The target, a STAS/SEC14 domain-containing protein from Flavobacteriia: MINQLESKKENTLIYEFSEFITQYDIKKIEKDIEKVLKNRDKVNLMLYVHVEGENIASFVEEFRAGIKYWNKLNKIAYIGKKEKWARWVVIDNFFTKFKEKYFELDDIERAWKWLNE

The starting design, an 85-residue minibinder: DVEEVLAGLTEDELYIFLSFLKRLGVFVYFNGASDDQIEELLYGMIDFLEEYLDDNGDDDDDELQRFVRKMKEVLEALVEEVRNQ

Co-folded model of the target and the binder:
């Protein structure tokens, strides 16, 4: 389940993920990325991750999106509890054109600073 | 053979693909995926990569196209490992 949060930056999309993620959650992000790309060259993502898991179709769709937006994503900040993400933390290292970094819930300001470097 | 394909990669490519294999392993472990589900996952990714190369080309000088081709080789070798268990 995905919930989009209000962002202070037009080039940065913010989502909160909870419970289980499906391919439809990822496809919504893809549509929102396309909207930002109409007026921007690159997109940042800030993702609050509170999930218990994802289905196979979601994993495949994330893989497809990484290839599709290889040159359009700039930075992705993952924010969540360390013990939750230990199961998720080895994410998407094969997408080498954009950068990914993980932050604890009390590190939001550092996440914003990193995204805007 | 997955080991043979990995041995043919550059150091940078090897790092990327080992990181991918770790991510796949974490996904499989925490979701309790069966061998059939792992195979389905792998074929889904392979099919996408094949369509990508068919639609966009397979140019060794294009960084993304080269990456897609090598990832497909790794996934194909991995499918063989899963099927032979």
């Amino acid at each position: 389940m995905i919930n989009q949060l209000e962002s202070k930056k037009e080039n940065t999309l913010i989502y909160e993920f909870s419970e289980f993620i499906t391919q439809y959650d990822i496809k919504k992000i893809e549509k929102d990325i396309e909207k930002v790309l109409k007026n921007r060259d690159k997109v940042n993502l800030m993702l609050y991750v509170h999930v218990e898991g994802e289905n196979i179709a979601s994993f495949v769709e994330e893989f497809r999106a990484g290839i599709k937006y290889w040159n359009k994503l700039n930075k992705i900040a993952y924010i969540g509890k360390k013990e939750k993400w230990a199961r998720w933390v080895v994410i998407d290292n094969f997408f080498t054109k954009f950068k990914e970094k993980y932050f604890e819930l009390d590190d939001i300001e550092r996440a914003w600073k990193w995204l805007n470097e | 053979d997955v080991e043979e394909v990995l041995a043919g990669l550059t150091e940078d490519e090897l790092y990327i693909f080992l990181s991918f294999l770790k991510r796949l392993g974490v996904f499989v472990y925490f979701n309790g995926a069966s061998d059939d589900q792992i195979e389905e996952l792998l074929y889904g990714m392979i099919d996408f990569l094949e369509e990508y190369l068919d639609d966009n080309g397979d140019d060794d000088d294009d960084e993304l196209q080269r990456f897609v081709r090598k990832m497909k080789e790794v996934l194909e070798a991995l499918v063989e490992e899963v099927r032979n268990q």

The site centres on a helical stretch of the target, where hydrophobic I56, F59, V60, F63 and I67 lie beside charged E62 and R64. Around it are E54, N55, W70 and the segment from R87 to K97. The binder faces this surface with its second, third and fourth helices. All structures and binding outcomes here are computed predictions, not measurements.

## Mutant 1

Problem. Binder R23, in helix 2, lies against target F59, I91 and D92, forming salt bridges with E62 and D92. Binder L64, in helix 4, touches target W70. Is predicted binding increased, decreased or unchanged by R23→K/L64→F?

Solution. Greatly decreased. The mutant cannot be placed reliably on the target. Lysine keeps the charge but may lack arginine's reach, or phenylalanine may crowd W70.

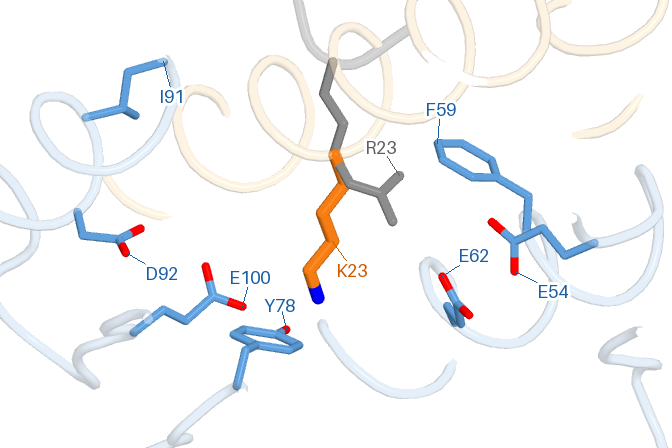
R23→K near target F59, E62 and D92, with the old side chain gray, the new one orange and target residues blue. Throughout, dashed lines are the polar contacts of just the one model drawn; a bond that most other predictions lack is treated as absent in the text.

## Mutant 2

Problem. Is R23→W, at the same salt-bridging position, predicted to bind more tightly than the starting design?

Solution. No, more weakly, and its position is uncertain. Tryptophan cannot form salt bridges, which may be the cost.

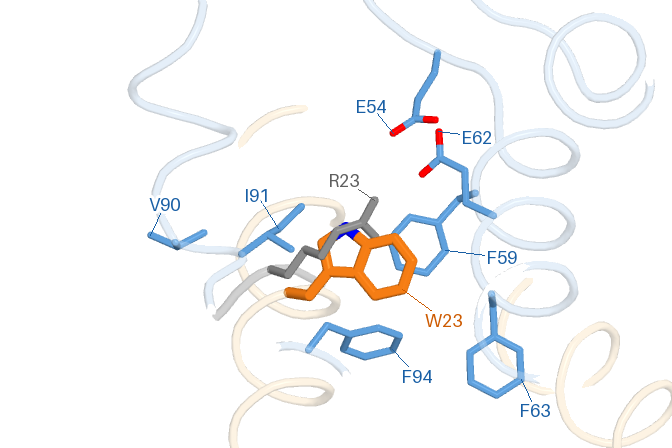
R23→W near target F59, E62 and F94.

## Mutant 3

Problem. Binder F48, in helix 3, rests on target F63, R64 and I67, while binder L64 meets W70. True or false: F48→Y/L64→A would cost predicted binding.

Solution. True, a great deal, and no dependable complex emerges. The added hydroxyl may suit this greasy patch poorly, or alanine may leave W70 uncovered.

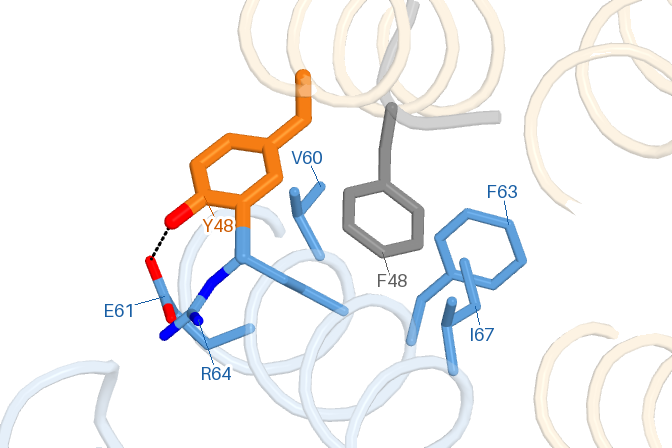
F48→Y near target F63, R64 and I67.

## Mutant 4

Problem. Binder F30, in helix 2, touches target R87, and binder E63, in helix 4, pairs with target K97. Could you say whether F30→W/E63→L improves predicted affinity?

Solution. No, it holds about steady. Tryptophan still meets R87, while leucine finds no lasting partner. The K97 salt bridge seems dispensable, unless the swaps offset each other.

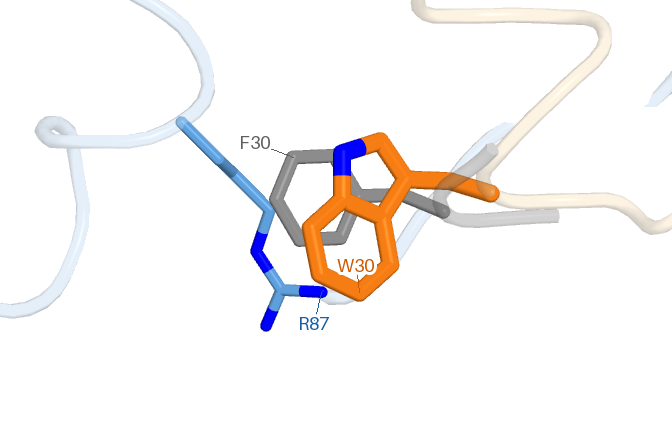
F30→W beside target R87.

## Mutant 5

Problem. Binder F27, in helix 2, covers target E54, N55, I56 and F59, and binder F48 covers F63, R64 and I67. How would you classify the predicted effect of F27→L/F48→L on binding?

Solution. Decreased, with no trustworthy placement. Leucine is hydrophobic but smaller, so it may cover either patch less well.

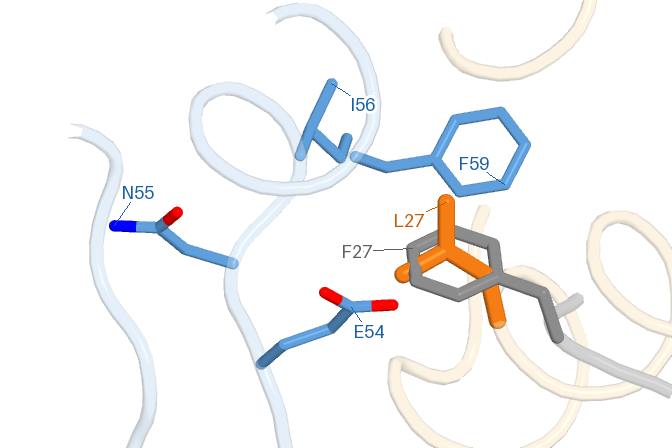
F27→L near target E54, N55, I56 and F59.

## Mutant 6

Problem. Binder I16, in helix 2, touches target F94. Is I16→H expected to bind more tightly?

Solution. No, predicted binding is essentially unchanged. Histidine contacts target T96 instead, suggesting that this position tolerates some polarity.

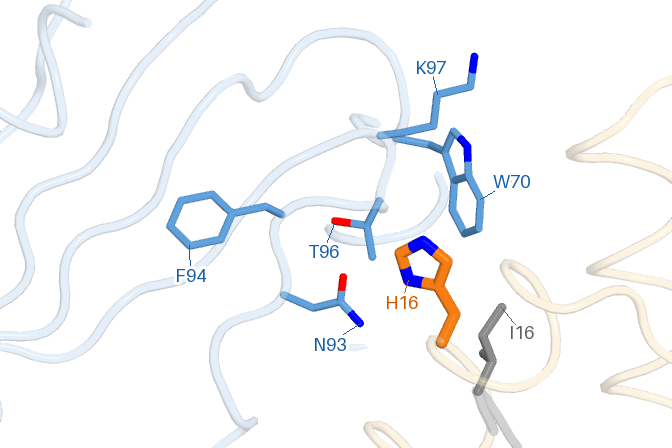
I16→H near target F94 and T96.

## Mutant 7

Problem. Binder G44, in helix 3, has no lasting contact with the target. True or false: G44→E would cost predicted binding.

Solution. False, it gains, and this mutant becomes the best design so far. Glutamate reaches target V60. Its carbon stem probably adds packing, and replacing flexible glycine may steady the helix.

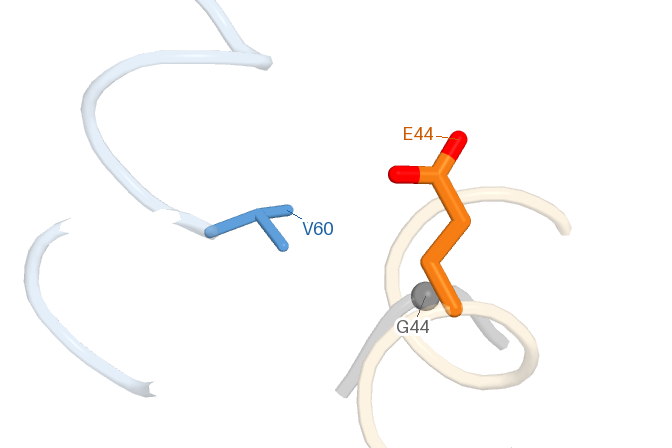
G44→E beside target V60.

## Mutant 8

Problem. Binder L24, in helix 2, sits against target F59. Could you tell me whether L24→R improves predicted affinity?

Solution. No, it drops sharply, and the binder's placement is unreliable. Burying a long, charged side chain in a hydrophobic contact is the likely penalty.

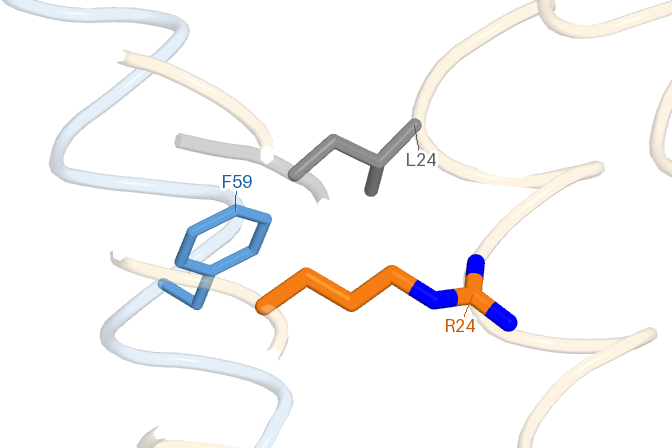
L24→R beside target F59.

## Mutant 9

Problem. In the best design so far, binder R23 touches target F59 and pairs with E62. Is predicted binding increased, decreased or unchanged by R23→M?

Solution. Decreased. Methionine contacts target F59, V90 and F94, while binder Q37 loses target I56. Hydrophobic packing apparently cannot replace the salt bridge.

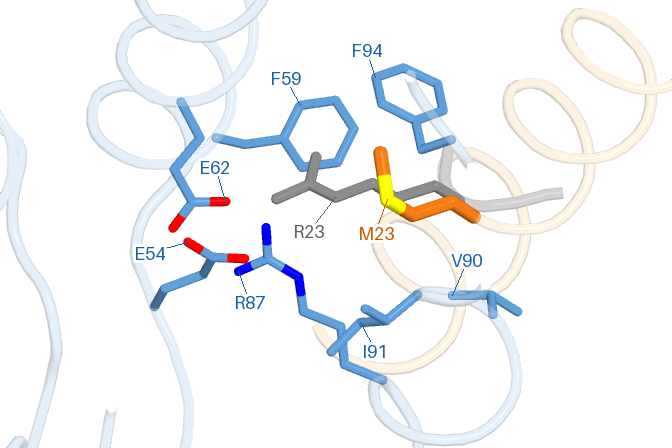
R23→M near target F59, E62, V90 and F94.

## Mutant 10

Problem. Binder I16 now touches target F95 and T96, and binder R23 meets F59 and E62. Is I16→T/R23→F predicted to bind more tightly?

Solution. No, far more weakly. Threonine keeps only T96, and phenylalanine lies against F59 and V90 without the salt bridge. That fits the earlier losses at position 23, though threonine may contribute.

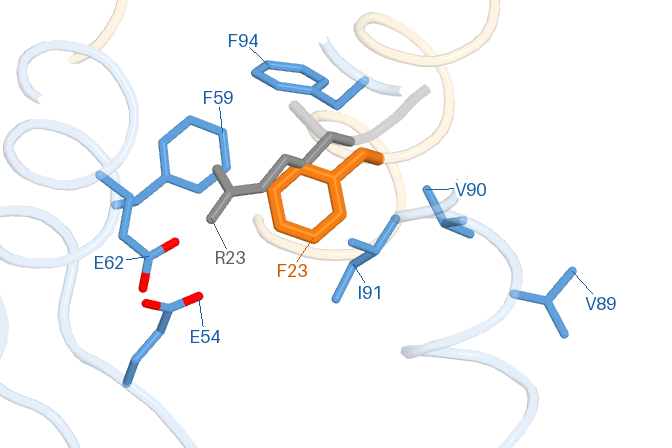
R23→F near target F59, E62 and V90.

## Mutant 11

Problem. Binder N31, in helix 2, grazes target E54, and binder F48 rests on target F63, R64 and I67. True or false: N31→F/F48→M would cost predicted binding.

Solution. True. Phenylalanine meets E54 and N55, and methionine keeps the old partners, but binder E44 loses target V60 and helix 4 rearranges its contacts. The flat ring at 48 may fit better, or the new one at 31 may suit its polar neighbours poorly.

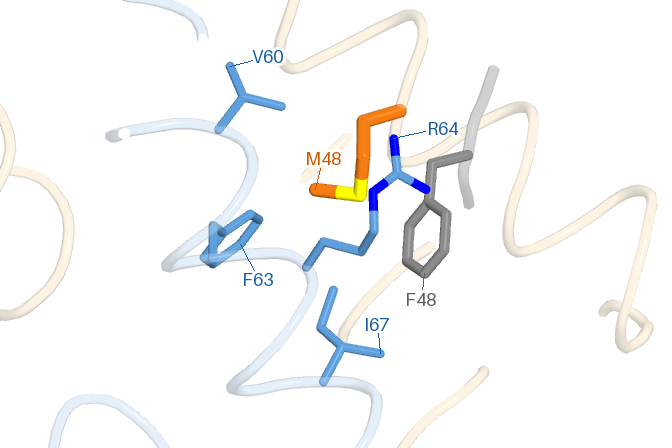
F48→M near target F63, R64 and I67.

## Mutant 12

Problem. Binder F27 covers target E54, N55, I56 and F59, while binder F30 now only brushes R87. Would you say F27→L/F30→E improves predicted affinity?

Solution. No, it drops. Glutamate forms a salt bridge with R87, but leucine loses N55, and binder Q37 and L41 lose target I56 and F59, respectively. Both mutants with leucine at 27 fare worse, hinting that the ring matters, though neither isolates it.

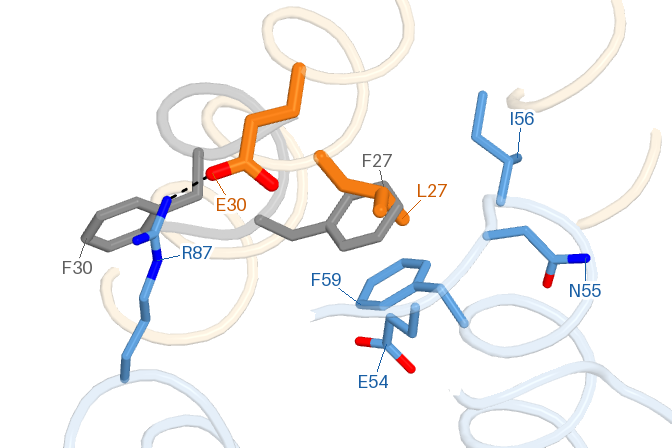
F27→L/F30→E near target N55, I56, F59 and R87.

## Mutant 13

Problem. Binder A33, in the loop between helices 2 and 3, makes no stable target contact. How would you classify the predicted effect of A33→L on binding?

Solution. Increased, so it joins G44→E in the best design so far. Leucine reaches target I56, and this hydrophobic pairing seems to outweigh binder Q37 losing I56 and binder F20 losing target F59.

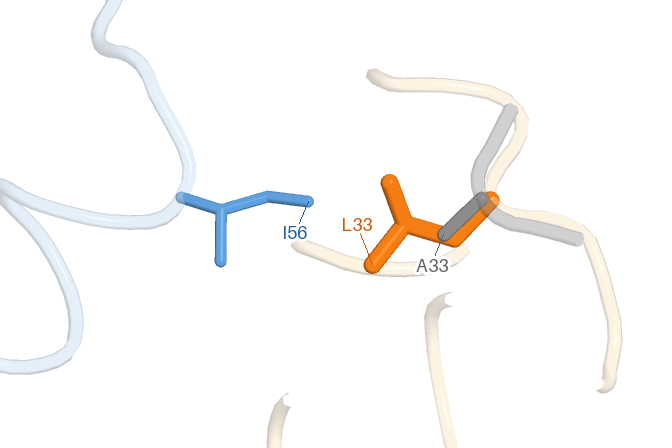
A33→L beside target I56.

## Mutant 14

Problem. Binder K22, in helix 2, has no consistent partner on the target. Is K22→R expected to bind more tightly?

Solution. No, predicted binding is about the same. Arginine only skims target V89 and D92, probably too lightly to matter.

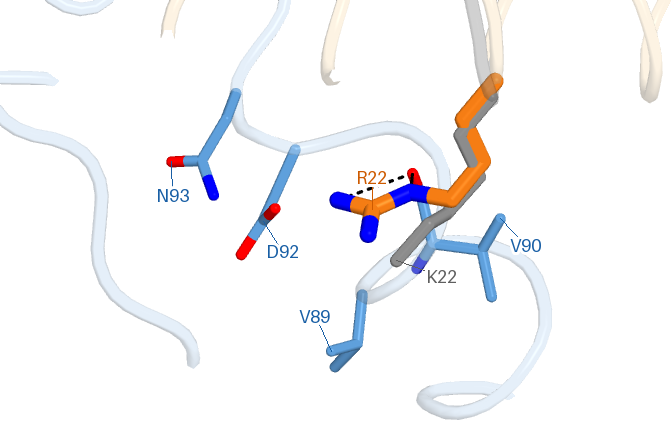
K22→R near target V89 and D92.

## Mutant 15

Problem. In helix 3, binder E44 touches target V60 and binder Y52 touches target I67. True or false: E44→Y/Y52→S would cost predicted binding.

Solution. True, and the loss is large. Tyrosine at 44 holds no contact, and serine hardly reaches I67. A new hydrogen bond from binder D61 to target N71 apparently cannot make up for the lost packing, which involves both swaps.

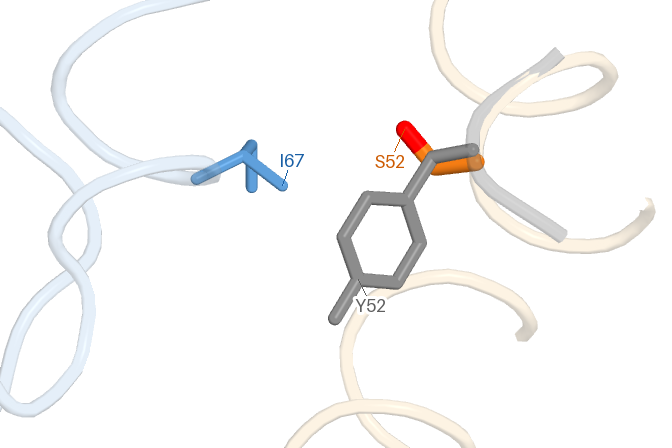
Y52→S beside target I67.

## Mutant 16

Problem. Binder S19, in helix 2, grazes target N93, and binder L41, in helix 3, touches target F59. Could you say whether S19→Q/L41→M improves predicted affinity?

Solution. Yes, and both swaps enter the best design so far. Methionine spans I56 and F59, while glutamine makes no lasting contact. Binder E44 trades V60 for a salt bridge with target R64, binder M45 and Q37 gain V60 and I56 respectively, and binder F48 loses target F63. Flexible methionine may let helix 3 settle better, but neither swap is tested alone.

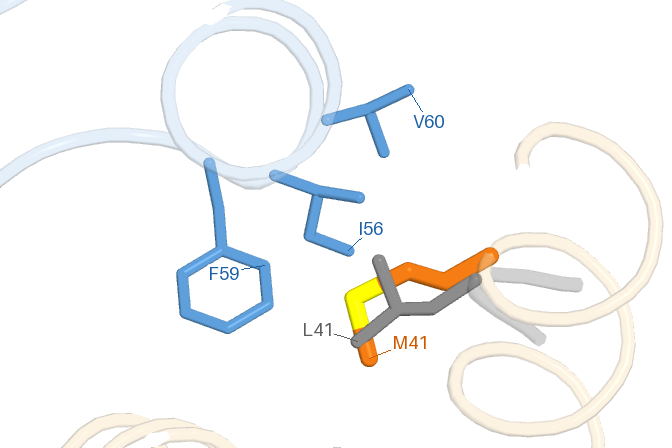
L41→M near target I56, F59 and V60.

## Mutant 17

Problem. Binder Y15, in helix 2, touches target T96. Is predicted binding increased, decreased or unchanged by Y15→K?

Solution. Essentially unchanged, so tyrosine stays. Lysine gives up the contact, which suggests that it contributes little.

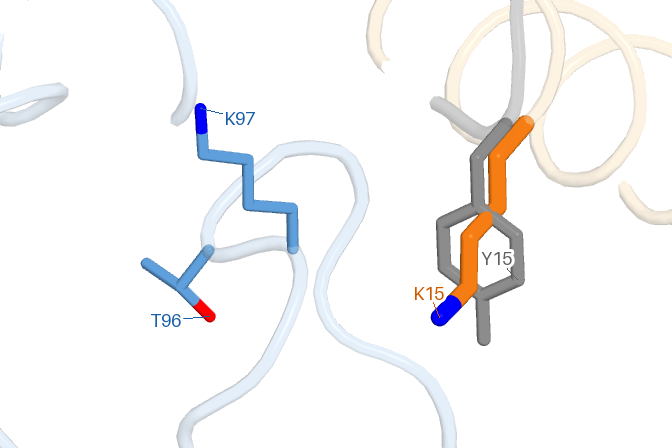
Y15→K near target T96 and K97.

## What the target wants

The best design overall is mutant 16, carrying S19→Q/A33→L/L41→M/G44→E. It is predicted to bind far better than the start, with a confidently modelled interface.

Its sequence: DVEEVLAGLTEDELYIFLQFLKRLGVFVYFNGLSDDQIEEMLYEMIDFLEEYLDDNGDDDDDELQRFVRKMKEVLEALVEEVRNQ

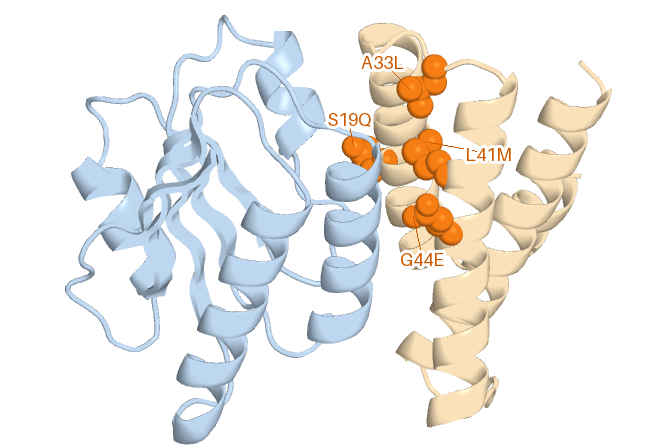
The whole final complex, with the target pale blue, the binder pale orange and side chains that differ from the start as orange spheres.

The predictions favor broad hydrophobic cover of target I56, F59, V60, F63 and I67. Binder L24, F27, L33 and M41 cover I56 and F59, while F20, M45, F48, L49, Y52 and helix 4 continue along the patch, with binder L64 and F67 reaching target W70. Aromatic rings at 27, 48 and 52 look worth keeping, although all are tested only in paired swaps.

Charge is favored where it has a partner. In the final model, binder R23 forms salt bridges with target E54 and E62 and hydrogen bonds to the backbone of V89, V90 and D92, and every mutant replacing it fares worse. Binder E44 pairs with target R64. Binder positions 15, 16, 22, 30 and 63 appear more forgiving.

The predictions argue against putting a charge like arginine's at binder position 24, trading R23 for a hydrophobic side chain, or shrinking the residues that cover the target's hydrophobic patch.